An arginine on one of the target's helices is a good landmark for this site: its tip offers charge and hydrogen bonds, while its long stem offers a surface for nonpolar contact. Nearby lie strands, loops and another helix, bearing several more basic side chains. The target is a BrnT family toxin from Sphingomonadaceae, possibly a single domain of it, and the binder is an 89-residue minibinder.

Target sequence: MEIEFDPAKDEINRGKRHVPLAFGVEVFSDAEMLIVPTIRIEDEEQRYKAIGLIDGRLWTVIYVMREYRYRFISVRKSNGTEQRLYSGIAR

Starting binder sequence: EGLTLEDKKEVIKLLKIIFKSEGLEKLVKLMEEAEKNPENVDVDIEDDDLYVSISISDSGGEFVIPIKKLEGNPEAVEKLKKIVEKAQQ

Structure prediction before any mutation:
Amino acid sequence: MEIEFDPAKDEINRGKRHVPLAFGVEVFSDAEMLIVPTIRIEDEEQRYKAIGLIDGRLWTVIYVMREYRYRFISVRKSNGTEQRLYSGIAR
Amino acid sequence: EGLTLEDKKEVIKLLKIIFKSEGLEKLVKLMEEAEKNPENVDVDIEDDDLYVSISISDSGGEFVIPIKKLEGNPEAVEKLKKIVEKAQQ
Repeated sequence: MEIEFDPAKDEINRGKRHVPLAFGVEVFSDAEMLIVPTIRIEDEEQRYKAIGLIDGRLWTVIYVMREYRYRFISVRKSNGTEQRLYSGIAR
Repeated sequence: EGLTLEDKKEVIKLLKIIFKSEGLEKLVKLMEEAEKNPENVDVDIEDDDLYVSISISDSGGEFVIPIKKLEGNPEAVEKLKKIVEKAQQ
């Protein structure tokens, strides 16, 4: 897979979430990774969440598609709703 | 990590105020329903967008609102941001 990101957003993610955006690539190595499309109120660019397990912890990558590249916006530990979606508890 | 139950309750109250000030009546009603089970709500801020995640029954729903579009009650928006951003540390 090919990824890209805005260096300014990478700096924010490192400061706020304590990981670089590139860490999100590890999420896509999870064979049970879940992709959730995200609905925006305005019809702007479609965003996606990829939810996956890395070393016993769930992580969420927020990204958009740019032709053949994944543009990472944010990488963080998954919230409770995302964890429930991944595990199927809410289903 | 994440919002406490008390934070979820407060965030839902603020969202009702914010959505009401924007005339977003469907979202006000959604927040009124979410109040019945606050544990099922998560709110995050990413890239100046507000992400509201709600688990209802067997499915989850999420909607995203650019914060810059929430102009009707800036004081409520600032209170919301402080709660969510503190929980994201």

All structures and effects on binding here are a prediction model's presumably reasonable guesses, and none has been measured. Each mutant is made from, and compared with, the parent sequence, meaning the best design so far. Substitutions always refer to the binder. At first the parent is the starting design, which the model cannot place reliably on the target.

With D47E, in a binder loop, the modelled interface deteriorates. Glutamate keeps the negative charge of aspartate and reaches one methylene farther. Neither version has a dependable binding position, so there are no contacts to explain the decline.

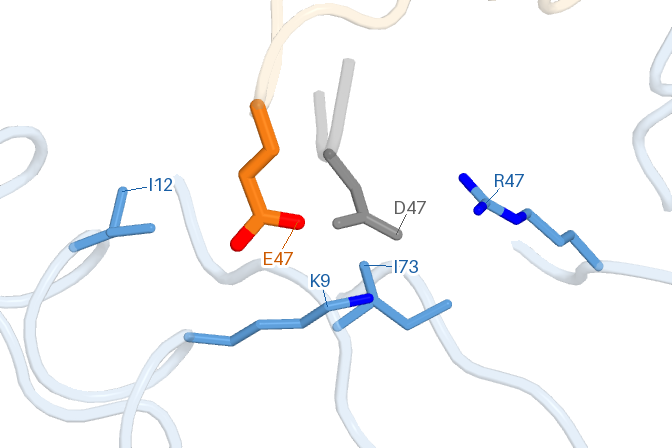
D47E with target Lys9, Ile12, Arg47 and Ile73; in the close-ups the old side chain is gray, the new one orange and the target's residues blue. Dashes in these pictures mark polar contacts in a single prediction; only those that persist from model to model count as bonds in the text.

G60I, in the binder's third strand, leaves the modelled interface essentially unchanged. Isoleucine adds a branched, nonpolar side chain of a kind that generally suits strands, but this alone does not settle the binder on the target.

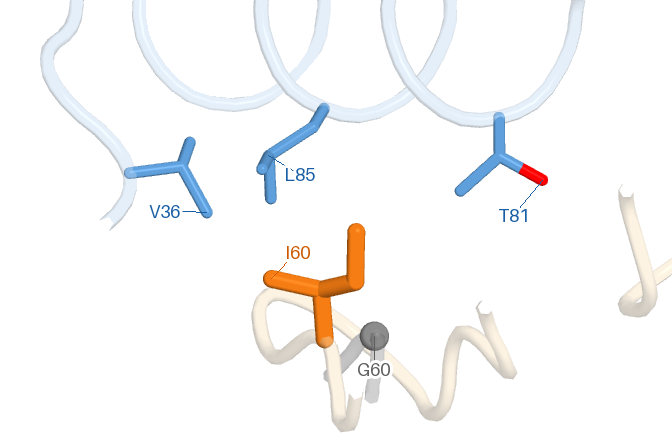
G60I with target Val36, Thr81 and Leu85.

The modelled interface deteriorates with Y51I, in the second strand. The substitution gives up an aromatic ring and a hydroxyl group. Either could matter, but with the placement still uncertain we cannot tie the loss to any target residue.

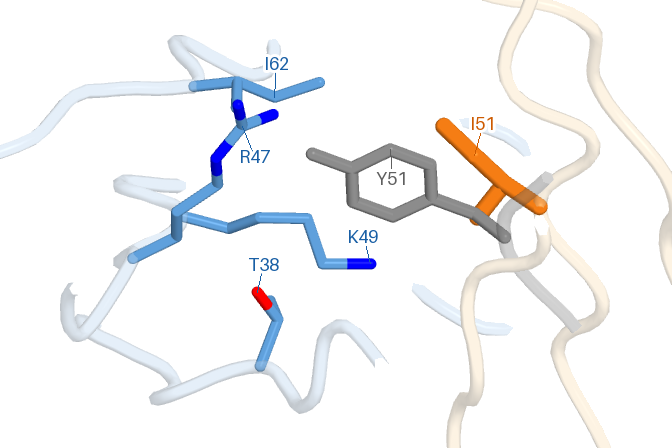
Y51I with target Thr38, Arg47, Lys49 and Ile62.

A mutant combining Y51V, D58E and E62Y also makes the modelled interface deteriorate. It removes the second strand's tyrosine, lengthens a loop acid and puts an aromatic ring on the third strand. No reliable complex emerges, and the individual effects cannot be separated. The starting design remains the parent sequence.

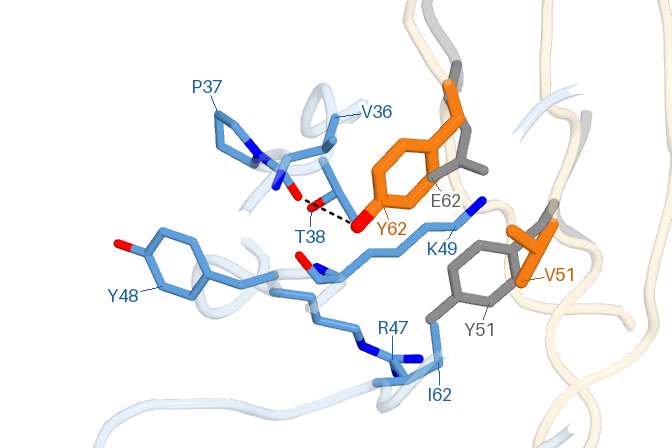
E62Y and Y51V with target residues including Pro37, Thr38, Arg47 and Lys49.

Under D47A, G60L and E62W together, the modelled interface improves, and the binder takes up a defined position. Its Trp62 lies against target Val36, Pro37, Thr38, Arg47, Tyr48 and Lys49, and hydrogen-bonds to the backbone at Val36 and Pro37. The main chain of Trp62 also pairs with that of target Ile39. Tryptophan suits such a place, since its broad ring can cover nonpolar atoms while its NH serves a backbone carbonyl.

Binder Leu60 meets target Thr81 and Leu85, whereas Ala47 makes no persistent contact. The tryptophan has the most extensive contacts, but this mutant alone cannot apportion credit. All three substitutions enter the parent sequence.

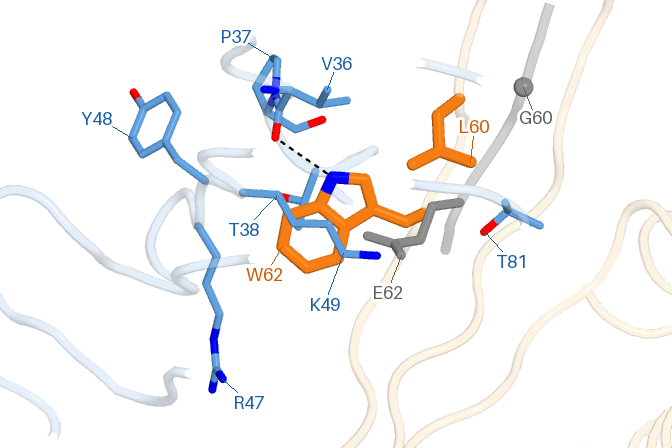
E62W and G60L with target residues including Val36, Pro37, Arg47, Lys49 and Thr81.

When S59K, W62E and Q88E are made together, the modelled interface deteriorates sharply. In the parent, binder Ser59 grazes target Leu85, Gln88 on the third helix rests against target Lys16, and Trp62 makes the contacts just described. The mutant no longer has a defined position. Losing the tryptophan is a plausible cause, though the other substitutions may contribute.

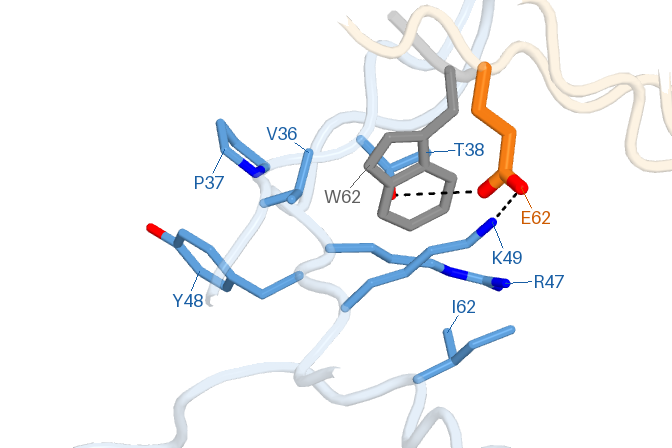
W62E with target residues including Val36, Pro37, Thr38, Arg47 and Lys49.

S55L, on the second strand, improves the modelled interface greatly. Serine only brushes target Thr81 and Arg84, while leucine fits against both and reaches Leu85. Binder Asn40 also gains a hydrogen bond to Arg84, our landmark arginine. The likely lesson is that a threonine methyl, an arginine stem and a leucine form a nonpolar patch that serine is too small to cover. Leu55 joins the parent sequence.

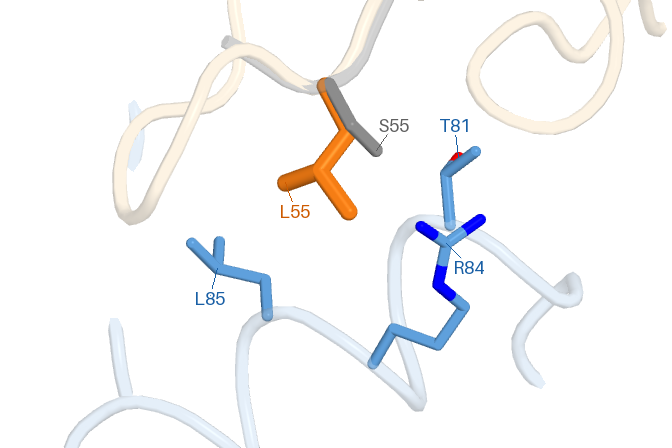
S55L with target Thr81, Arg84 and Leu85.

With L55D at the same position, the modelled interface deteriorates severely. Aspartate forms a salt bridge with target Arg84, but the leucine's contacts with the helix disappear, as does the bond from binder Asn40 to Arg84. A new charge pair apparently cannot repay the loss of nonpolar coverage here.

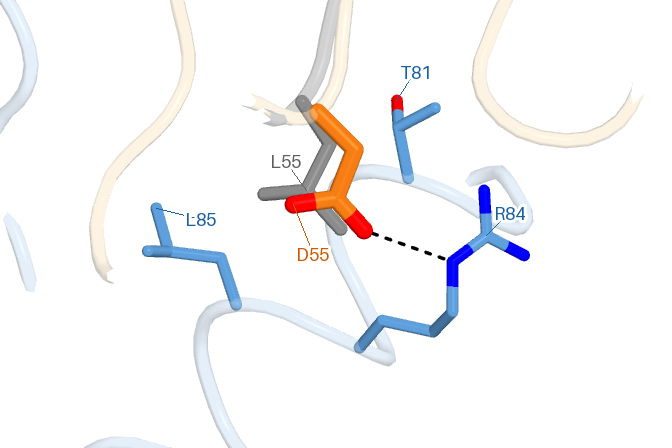
L55D with target Thr81, Arg84 and Leu85.

E46Q, on the first strand, improves the modelled interface. The glutamate has a salt bridge with target Arg17 and touches Ser74. Glutamine instead hydrogen-bonds to Asn13 and Arg17 and lies along Lys16. Meanwhile binder Asp44 gains a salt bridge with Arg17 and gives up a hydrogen bond to target Asn79.

An amide can both donate and accept hydrogen bonds, which may suit this mixed polar surface, and Arg17 still has an acidic partner. Gln46 is carried forward.

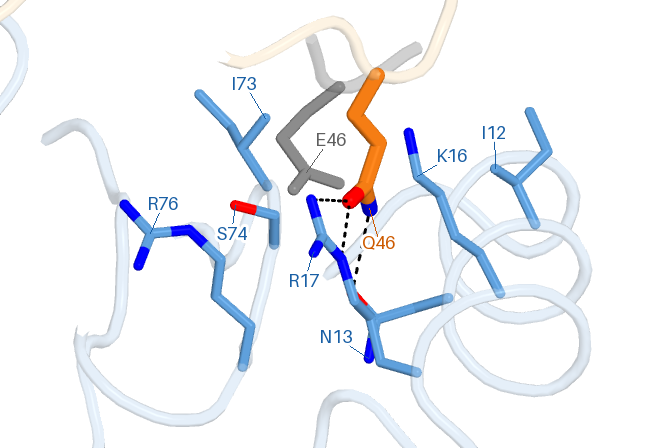
E46Q with target residues including Asn13, Lys16, Arg17 and Ser74.

D44Q, another exchange of acid for amide on that strand, makes the modelled interface deteriorate greatly. Aspartate forms salt bridges with target Arg17 and Arg76, whereas glutamine manages only a hydrogen bond to Arg76. Binder Gln46 also loses its contact with target Lys16. The paired arginines seem to need a negative charge here, although the added length of glutamine could matter too. Similar substitutions two residues apart can thus have opposite effects.

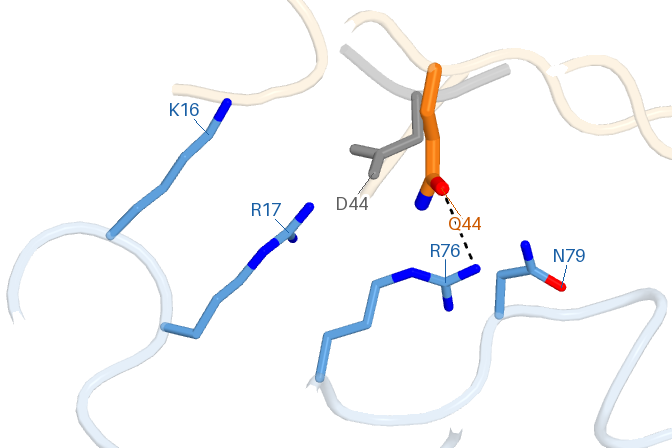
D44Q with target Lys16, Arg17, Arg76 and Asn79.

The modelled interface deteriorates when A47M is introduced in the binder loop. In the current parent, alanine makes glancing contact with target Lys9 and Ile12, and methionine lies more fully against both. The contacts do not explain the result, but they show that touching more of the target need not help. Alanine stays.

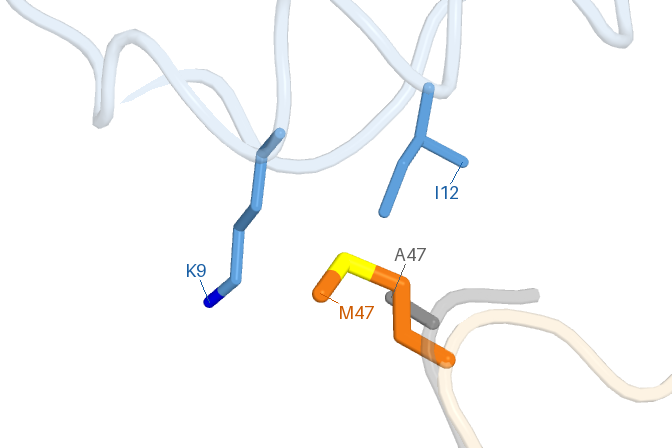
A47M with target Lys9 and Ile12.

After L27N, on the second helix, the modelled interface is about the same. Leucine rests against target Ile41, and the polar asparagine keeps no lasting contact with the target. This nonpolar contact therefore appears dispensable, but removing it gains nothing, so the parent keeps Leu27.

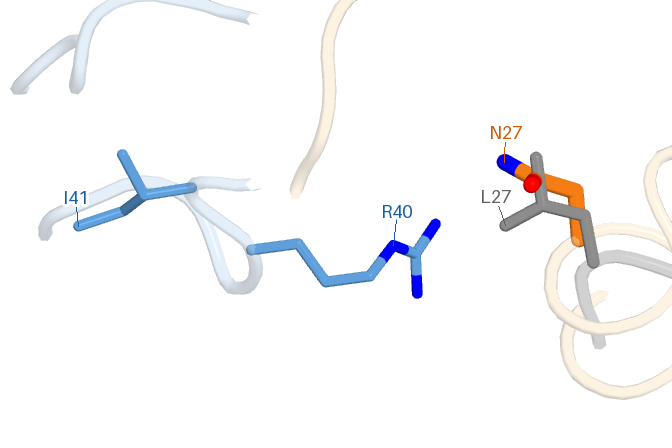
L27N with target Arg40 and Ile41.

L55K causes a large deterioration of the modelled interface. Lysine contacts target Thr81, Arg84 and Leu85, just as leucine does, so the identity of the neighbours cannot account for the difference. Presumably its positive charge is unwelcome beside Arg84, and its flexible chain covers the patch less well. Taken with serine and aspartate, it suggests that position 55 favors an uncharged, nonpolar side chain of moderate size.

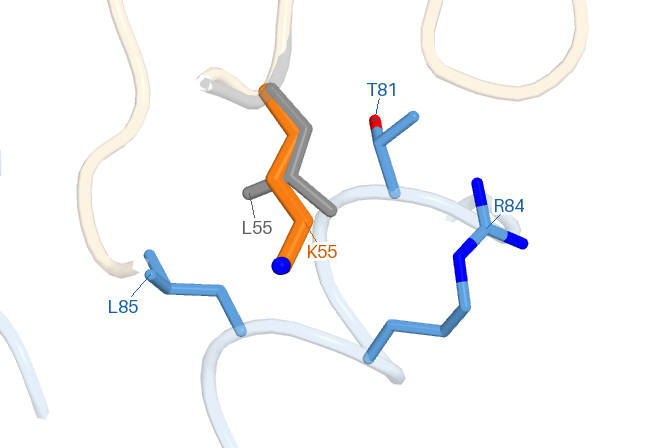
L55K with target Thr81, Arg84 and Leu85.

With the reversion L60G, the modelled interface deteriorates. Leucine sits against target Leu85, while glycine only skims Val36 and Leu85. This isolates one member of the earlier triple substitution and shows that it helps in the present parent, probably through nonpolar contact and perhaps by steadying the strand. Isoleucine here made no difference in the starting design, so the benefit may depend on the particular side chain or on an interface already being in place.

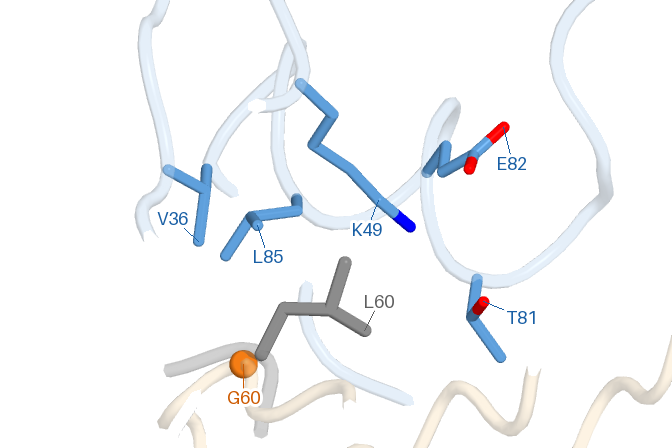
L60G with target residues including Val36, Thr81 and Leu85.

E39Q, in a binder loop, has no appreciable effect on the modelled interface. Both residues hydrogen-bond to target Arg84 through their own backbone, which probably explains why the side-chain charge matters little. Binder Gln46 picks up a contact with target Ile12, without overall benefit. The parent retains Glu39.

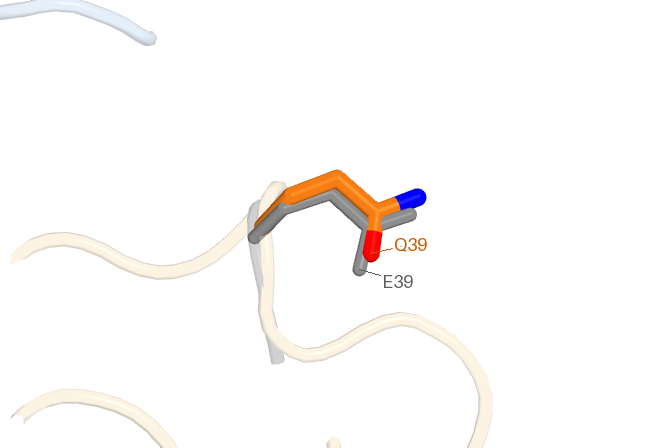
E39Q, with no target residue close enough to be drawn.

For F63Y, on the third strand, the modelled interface deteriorates steeply. Phenylalanine lies against target Ile41, and tyrosine touches both Ile39 and Ile41. Elsewhere, however, binder Gln46 loses its hydrogen bond to target Asn13, and both Gln46 and Gln88 lose their packing against target Lys16. One reading is that the added hydroxyl fits poorly in nonpolar surroundings and shifts the binder, loosening distant contacts.

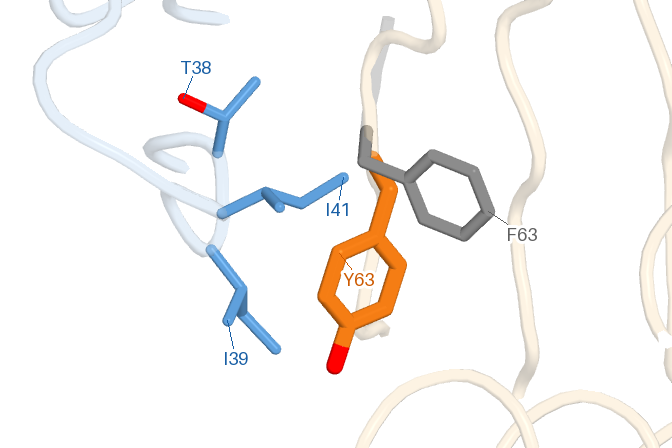
F63Y with target Thr38, Ile39 and Ile41.

W62R makes the modelled interface deteriorate drastically. The parent's tryptophan nestles among target Pro37, Thr38, Arg47, Tyr48, Lys49 and Ile62, with backbone hydrogen bonds to Val36, Pro37 and Ile39. With arginine, the model can no longer place the binder reliably. Arginine can donate hydrogen bonds, but it lacks the broad ring and brings positive charge toward Arg47 and Lys49. This single substitution supports the view that Trp62 anchors the complex.

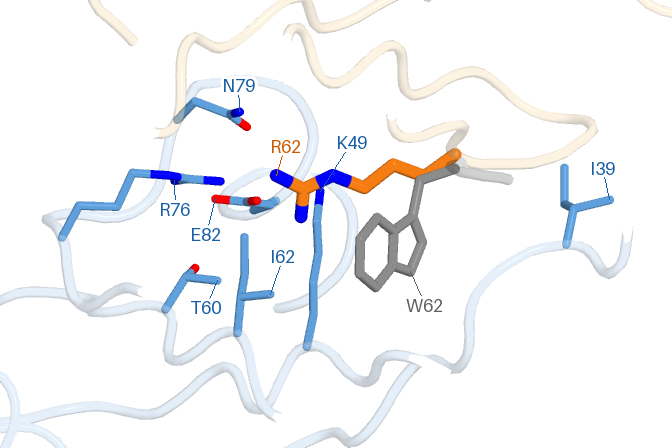
W62R, laid onto the parent's pose, with target residues including Ile39, Lys49, Ile62 and Arg76.

The best design overall carries E46Q, D47A, S55L, G60L and E62W. Its modelled interface is greatly improved over the start and is predicted with confidence.

Final binder sequence: EGLTLEDKKEVIKLLKIIFKSEGLEKLVKLMEEAEKNPENVDVDIQADDLYVSILISDSLGWFVIPIKKLEGNPEAVEKLKKIVEKAQQ

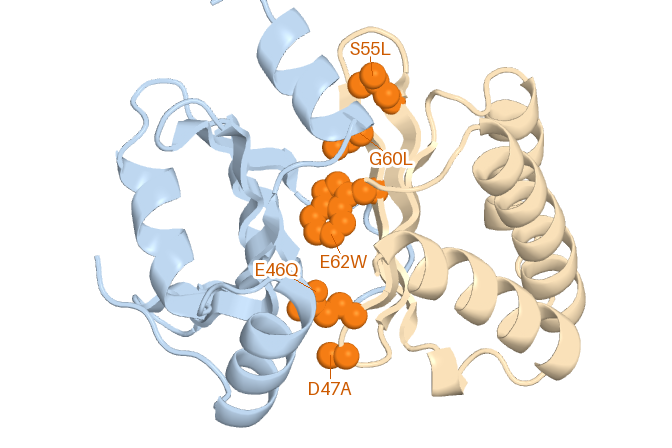
The whole final complex, with the target pale blue, the binder pale orange and the side chains that differ from the start as orange spheres.

For this target, the predictions favor a binder whose strands present both nonpolar anchors and well-placed polar groups. Position 62 calls for tryptophan, covering the surface around target Pro37, Arg47 and Lys49 and bonding to the target's backbone. Leucines at 55 and 60 suit the helical patch of Thr81, Arg84 and Leu85, and phenylalanine at 63 suits target Ile41. On the polar side, the model prefers aspartate at 44 for target Arg17 and Arg76, and neutral glutamine at 46 for Asn13, Lys16 and Arg17.

Other binder residues support these in the final model, though their roles there are not tested singly. Asn40 bonds to target Arg84, Asp42 to Thr81, Asp49 and Tyr51 to Arg47, Ser53 to Lys49, and Gln88 to Lys16. Binder positions 27 and 39 tolerate the substitutions tried.

The predictions argue against charged residues at binder positions 55 and 62, an amide at 44, glycine at 60, a hydroxyl on the ring at 63, and methionine in place of the small alanine at 47. Although the site is rich in arginine and lysine, they favor acids only in particular places, and nonpolar side chains where the stems of the basic residues near positions 55 and 62 offer a surface to cover.